Side-chain replacements in a minibinder designed against endoribonuclease YbeY

The target was endoribonuclease YbeY from Chloroflexota.

Target sequence: MIDLSSAKKFRTQVDLNRLDICLHATLEKLGYAQDEAVTLKLTDNRAIHKLNKTYRNVDAPTDVLSFENDYLDPESGLHYLGDIVISIEKAQEQAANNEHPLQQEVEMLFVHGVLHLCGYEHAEEDEYAEMSCLQDEILKEVNNPLLGSISPPA

Starting minibinder sequence: MELFRDFYRRIMRALENLDEDDEIFFLIQANKLVKEAYRQMQRAPDDDELREIFEYFDQQADAALAEILR

This is the structural model for those sequences.
Amino acid sequence: MIDLSSAKKFRTQVDLNRLDICLHATLEKLGYAQDEAVTLKLTDNRAIHKLNKTYRNVDAPTDVLSFENDYLDPESGLHYLGDIVISIEKAQEQAANNEHPLQQEVEMLFVHGVLHLCGYEHAEEDEYAEMSCLQDEILKEVNNPLLGSISPPA
Amino acid sequence: MELFRDFYRRIMRALENLDEDDEIFFLIQANKLVKEAYRQMQRAPDDDELREIFEYFDQQADAALAEILR
Repeated sequence: MIDLSSAKKFRTQVDLNRLDICLHATLEKLGYAQDEAVTLKLTDNRAIHKLNKTYRNVDAPTDVLSFENDYLDPESGLHYLGDIVISIEKAQEQAANNEHPLQQEVEMLFVHGVLHLCGYEHAEEDEYAEMSCLQDEILKEVNNPLLGSISPPA
Repeated sequence: MELFRDFYRRIMRALENLDEDDEIFFLIQANKLVKEAYRQMQRAPDDDELREIFEYFDQQADAALAEILR
């Protein structure tokens, strides 16, 4: 289940039904047997810049941030995985630079964020290989063509 | 348990009263508090310690909200 928080101007630029399909495909691929919950925040470069500086010590905007969590929501009974924050402005820039639709970019960033909430990383070569493979398989299942989008570690 | 649900509901009501910019920052901080309260609740041996736990986390949530509204 996605709990969306977004300004109206960003909400109309993204197909949320597609993101729900992406979440389901990701959780199914990872063998999650029960309903999981995430919060998705669609925002701008100013807001994500402040978060990136505050929580990552990087004084710059970024495209996506994930904040892992792990408790049972006492109202819904769902397991809460955490928060995914996407800058639509950064996603628009990246989509334009790579000449593909914004919707595909947001779907790829969202799947990437969910994988991080599930404990996947890509800082090291073996982590990169596993996470990149999972992301590509999930994107393929949901007919998103943005395969090979995770950069290899430096 | 009812103390955890009451704390959680208080957090969610505070989020509803924030503007979009403050909401994001409070959400991230508050979820860390909810996670830790959940963990400590599971290990609490009796009701007296449960009350002390949630008194502490109520104070931490108030402090986090005050910092964001500054």

All structures and binding outcomes described here were predicted by computation, and none was measured.

1. The first mutant combined Leu27→Lys and Lys32→Trp in helix 2 of the binder, and its predicted affinity was lower than that of the starting design. Leu27 had packed against target Asp83, whereas Lys32 had only grazed target Tyr55 and Asn69. The mutant could not be placed reliably on the target, so its new contacts were unknown. A lysine near an aspartate might have formed a salt bridge, but burying a charge is costly, and a bulky tryptophan needs room. Either replacement could have been responsible.

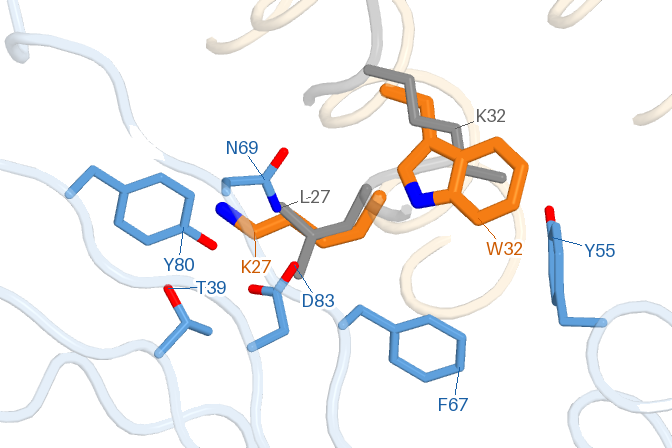
Leu27→Lys and Lys32→Trp near target Tyr55, Asn69 and Asp83, with old side chains in gray, new ones in orange and target residues in blue. Each close-up shows one of several predicted models, with close polar atoms joined by dashes; some don't hold up in repeat predictions, and the text doesn't count them.

2. Arg5→Asp in helix 1, together with Lys32→Leu, was predicted to weaken binding greatly. Binder Arg5 had lain against target Pro74 and Glu75, and no dependable model of the new complex emerged. Aspartate would shorten this side chain and bring a negative charge toward the glutamate, a plausible source of repulsion. The loss of Lys32 could also have contributed, since neither replacement was tested alone.

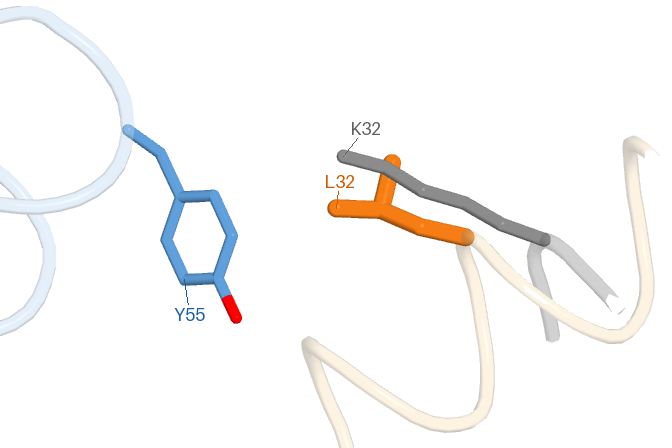
The Lys32→Leu replacement beside target Tyr55.

3. For Phe25→Tyr in helix 2, the predicted effect was negative. The binder's phenylalanine had rested on Lys50 and Leu51 in a helix of the target. Tyrosine retains the aromatic ring and adds only a hydroxyl group, yet the binding mode of this mutant was uncertain. The contacts offered no explanation for the decline.

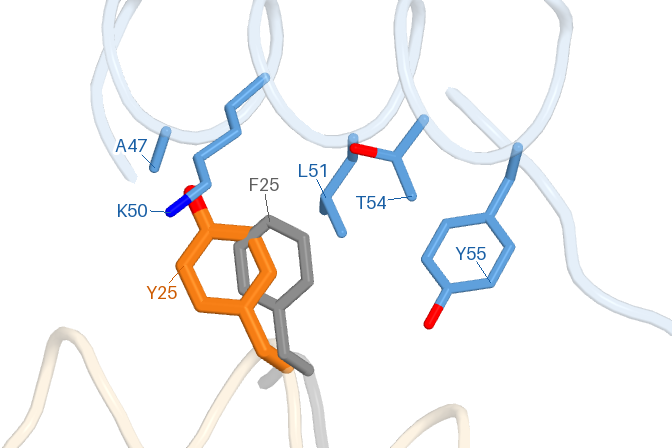
Phe25→Tyr with target Ala47, Lys50, Leu51, Thr54 and Tyr55.

4. With Arg9→Lys in helix 1, predicted affinity was much lower. Binder Arg9 had both packed against target Glu75 and formed a salt bridge with it, while the lysine mutant had no well-defined position on the target. Because the positive charge was preserved, the result suggested a need for arginine itself, whose longer side chain ends in a flat guanidinium group that can engage both oxygens of a carboxylate.

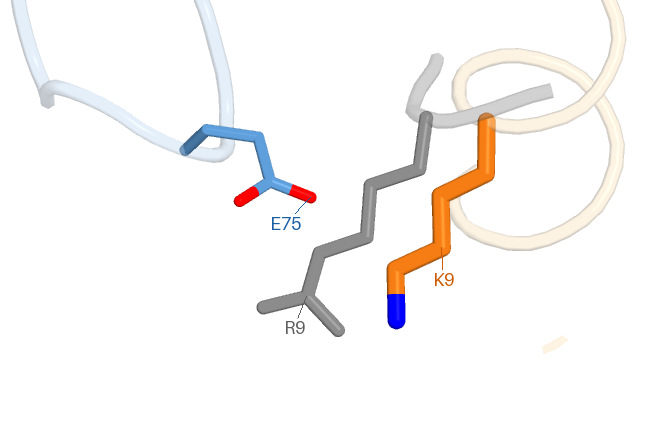
Arg9→Lys next to target Glu75.

5. Leu27→Ser was predicted to be severely damaging. The binder's leucine had covered Asp83 on a strand of the target, and the serine mutant yielded no trustworthy complex. Serine is small and polar, so it probably left unfilled the space that leucine had occupied. It also favors helical structure less than leucine does.

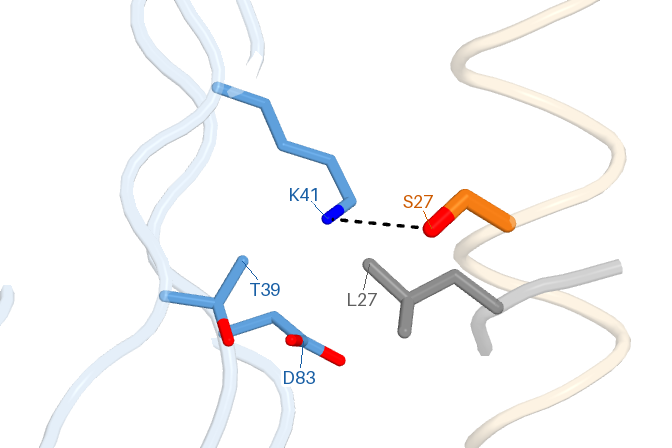
Leu27→Ser facing target Thr39, Lys41 and Asp83.

6. The replacement Phe25→Ala was predicted to weaken binding. It removed the binder ring that had contacted target Lys50 and Leu51, and the resulting orientation on the target could not be established. A methyl group presumably reached too little of the leucine and of the lysine's hydrocarbon stem to stand in for a ring.

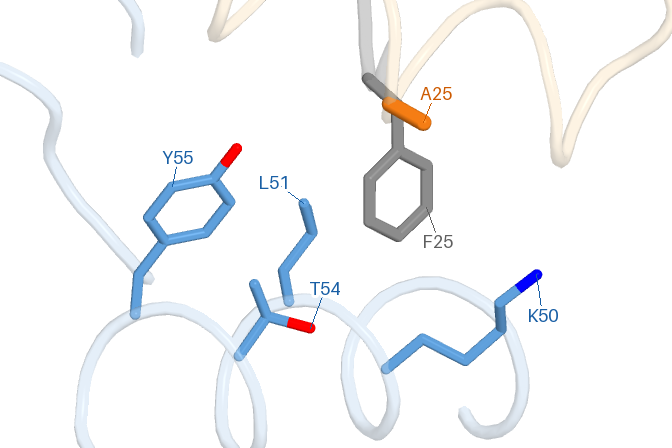
Phe25→Ala with target Lys50, Leu51, Thr54 and Tyr55.

7. Val34→Lys, further along helix 2, had a strongly negative predicted effect. Binder Val34 had made a nonpolar contact with the ring of target Tyr71, which also touched binder Tyr8, Asn31 and Tyr38. Although the mutant complex was too uncertain to inspect, a long, charged side chain was probably a poor fit for such a crowded, aromatic site.

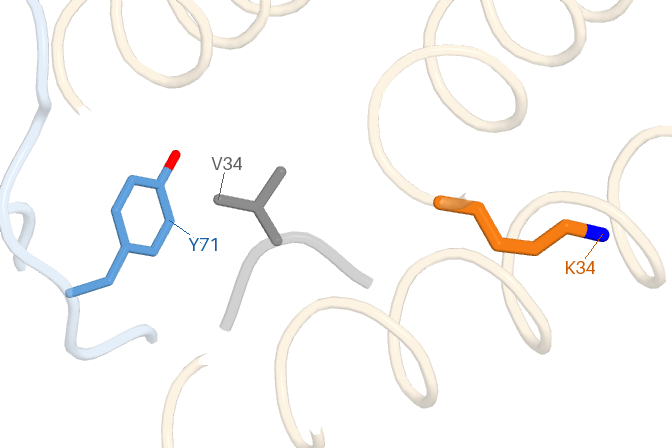
Val34→Lys beside target Tyr71, with the mutant superimposed on the pose of the parent sequence.

8. Gln59→Arg in helix 3 was predicted to strengthen binding. Neither the old nor the new binder residue made a persistent contact with the target, so the interface did not account for the gain. An indirect influence on the binder's fold or net charge was possible but was not demonstrated. This mutant became the parent sequence.

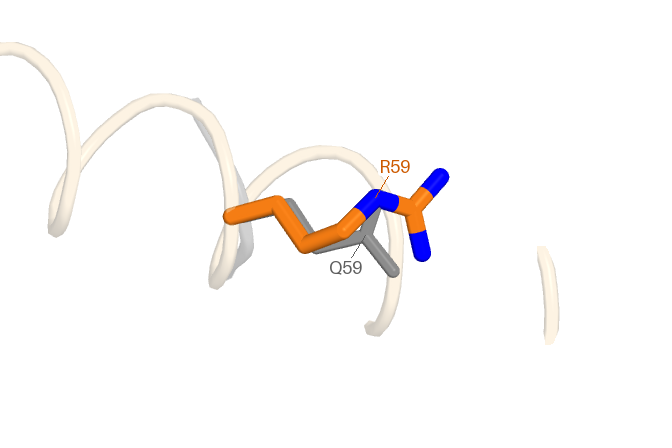
Gln59→Arg, with no target residue close enough to be drawn.

9. Phe4→Ala and Asp21→Asn were introduced together, and predicted affinity fell far below that of the parent sequence. In the binder, Phe4 of helix 1 had packed against target Pro74, and Asp21 of helix 2 had formed a salt bridge with target Arg46. No convincing arrangement of the mutant complex was obtained. Alanine lacks a ring to lay against proline, and asparagine lacks the charge to pair with arginine, but the cost of each loss could not be separated.

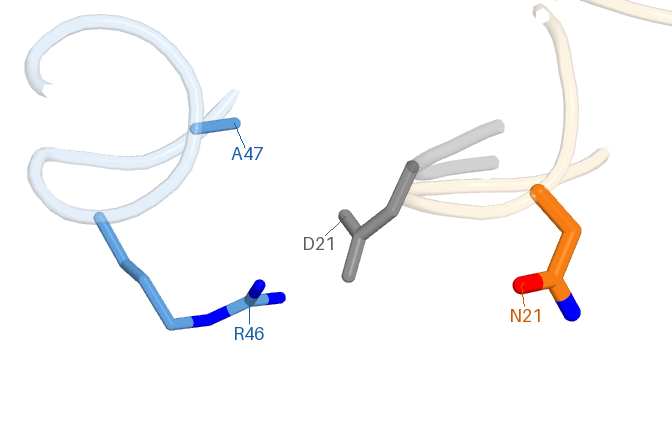
Asp21→Asn near target Arg46 and Ala47, with the mutant overlaid on the pose of the parent sequence.

10. The pair Asp21→Glu and Val34→Ile was predicted to be advantageous. Whereas binder Asp21 had formed a salt bridge only with target Arg46, Glu21 paired with both Arg46 and Lys50, presumably because its extra methylene group extended the reach of the charge. Binder Ile34 kept the contact that valine had made with target Tyr71 and offered a slightly larger nonpolar surface. Either or both could have produced the improvement, and both were retained in the parent sequence.

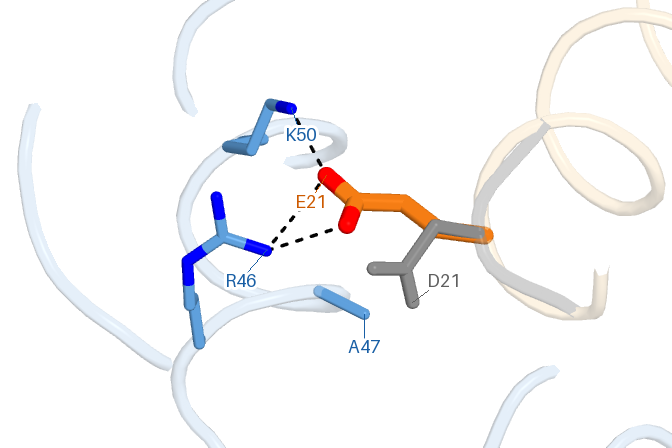
Asp21→Glu with target Arg46, Ala47 and Lys50.

11. Leu27→Ser was tested again in the updated parent sequence, where it was predicted to weaken binding greatly. This time the new contacts could be examined. Binder Leu27 had packed against target Thr39 and Asp83, and serine exchanged these contacts for a hydrogen bond to target Lys41. Elsewhere, binder Phe25 lost contact with target Tyr55, and binder Asn31 lost its backbone hydrogen bond to target Asn69. The new polar contact apparently could not compensate for the missing bulk, which may have helped to seat the helix.

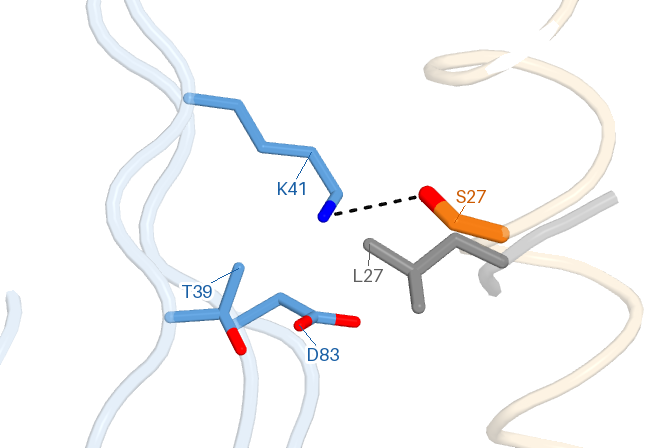
Leu27→Ser in the updated parent sequence, with target Thr39, Lys41 and Asp83.

12. Predicted affinity was far lower for Tyr38→Gly in helix 2. The binder's tyrosine had lain across target Tyr71 and Leu72, and without it the binder's placement became unreliable. Glycine has no side chain to cover these residues, and its flexibility tends to destabilize helices, so both packing and local structure may have suffered.

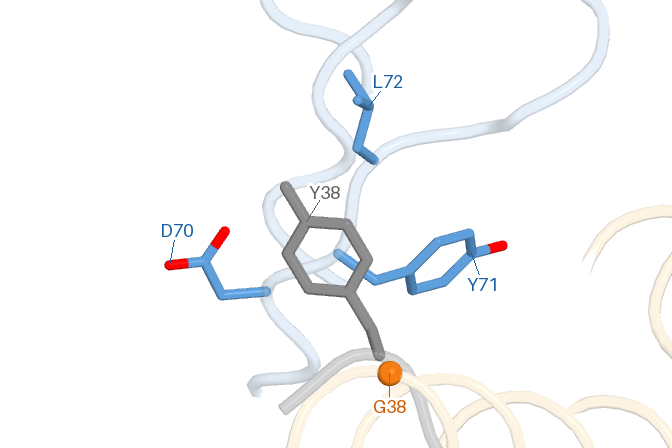
Tyr38→Gly near target Asp70, Tyr71 and Leu72.

13. Tyr38→Ile also had a negative predicted effect, though a smaller one than glycine. Isoleucine still touched target Tyr71 but no longer reached Leu72. Binder Asn31 gained contact with target Asn69 and a hydrogen bond to target Tyr80, while binder Arg5, Tyr8 and Ile28 lost their packing against target Pro74, Tyr71 and Leu51, respectively. The two mutants at position 38 suggested that an aliphatic side chain could do only part of the work of the broad aromatic ring.

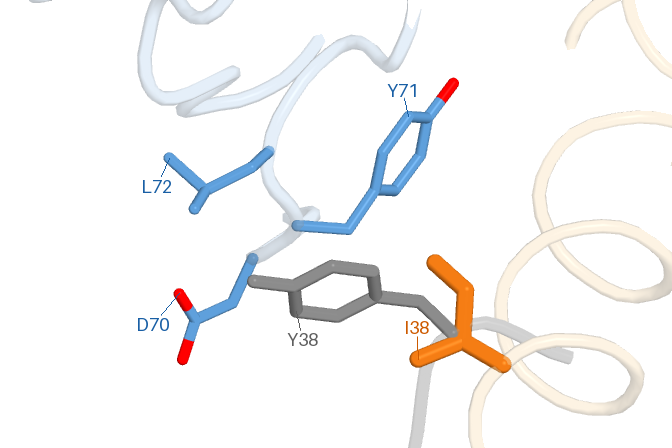
Tyr38→Ile near target Asp70, Tyr71 and Leu72.

14. The mutant carrying Arg9→Leu was predicted to bind much more weakly than the parent sequence. Leucine still packed against target Glu75 but could not form the salt bridge. Binder Asn31 gained packing and a hydrogen bond with target Tyr80, yet lost its backbone hydrogen bond to target Asn69. The salt bridge from binder Glu21 to target Arg46 also disappeared, as did the contact of binder Leu27 with target Asp83. Taken with the lysine mutant, this implied that neither packing nor positive charge alone could substitute for arginine.

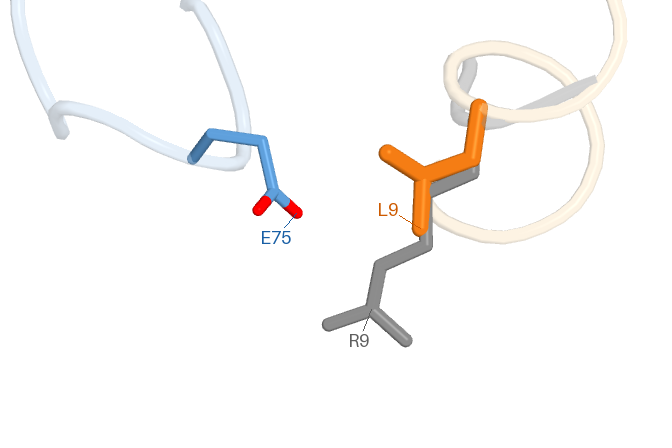
Arg9→Leu next to target Glu75.

15. With Lys35→Thr in helix 2, predicted affinity was higher. Binder Lys35 had simply rested against Asn69 in a target loop. Threonine formed hydrogen bonds to Asn69 and to the backbone of target Asp70, and it also packed against Asp70. Nearby, binder Asn31 gained packing against target Asn69 and Tyr80, along with a hydrogen bond to Tyr80. A short side chain that holds its hydroxyl close to the helix seemed to suit this loop better than a long, flexible lysine. The replacement was carried forward.

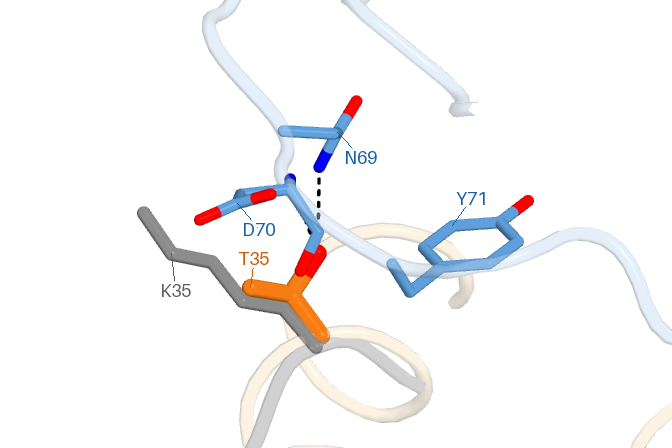
Lys35→Thr with target Asn69, Asp70 and Tyr71.

16. Phe25→Tyr was introduced into the current parent sequence and was predicted to strengthen binding. Tyrosine preserved the contacts with target Lys50 and Leu51 and extended them to Ala47. Binder Phe4, Ile28 and Lys32 gained packing against target Tyr71, Asp83 and Tyr55, respectively. Meanwhile, binder Glu21 lost its salt bridge to target Lys50, and binder Ile24 and Ile28 no longer touched target Leu51. These shifts suggested a small resettling of the binder. Since the same replacement had been unfavorable in the starting design, its value appeared to depend on the intervening replacements, although the contacts did not reveal which. It was retained.

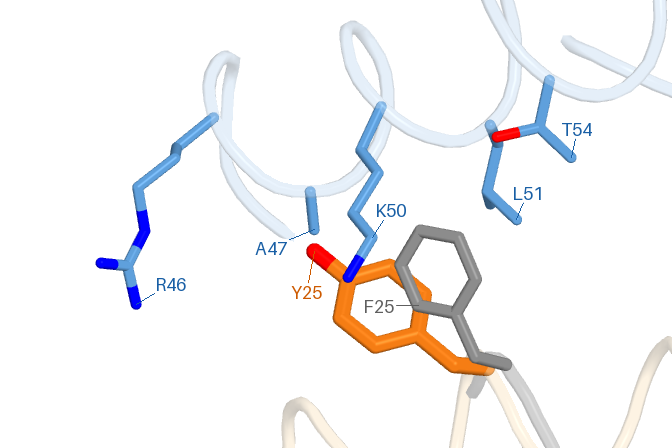
Phe25→Tyr in the current parent sequence, with target Arg46, Ala47, Lys50, Leu51 and Thr54.

The best design carried Asp21→Glu, Phe25→Tyr, Val34→Ile, Lys35→Thr and Gln59→Arg. Its predicted affinity was far higher than that of the starting design, and its interface was modelled with confidence.

Final minibinder sequence: MELFRDFYRRIMRALENLDEEDEIYFLIQANKLITEAYRQMQRAPDDDELREIFEYFDRQADAALAEILR

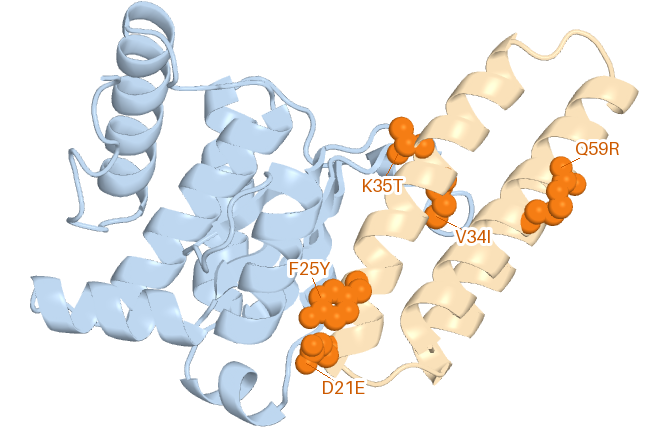
The whole final complex, with the target in pale blue, the binder in pale orange and side chains that differ from the starting design as orange spheres.

Overall, the predictions favored a binder that engaged the target with two helices. On helix 1, the clearest preference was for arginine at position 9, paired with target Glu75. Binder Arg5 formed a salt bridge with the same glutamate, and the rings of Phe4 and Tyr8 lay against target Tyr71 and Pro74, with Tyr8 also hydrogen bonding to target Asp73.

Along helix 2, the predictions favored an acidic residue at position 21 opposite target Arg46, an aromatic ring at 25 over target Lys50 and Leu51, and leucine at 27 against target Thr39, Lys41 and Asp83. They further favored a branched nonpolar residue at 34 against target Tyr71, threonine at 35 beside target Asn69 and Asp70, and tyrosine at 38 spanning target Tyr71 and Leu72. The support for positions 21 and 34 came partly or wholly from paired replacements. Binder Glu23, Ile24, Ile28 and Asn31 also carried the modelled interface, the last through hydrogen bonds to target Asn69, Tyr71, Tyr80 and Asp83, but were never varied. Arginine at 59 was favored without any steady contact.

The predictions argued against shrinking the side chains at binder positions 25, 27 and 38, placing lysine at 34, or exchanging Arg9, even for another basic residue. They favored tyrosine over phenylalanine at 25 only in the later sequence, so even a conservative replacement had to be judged in its context.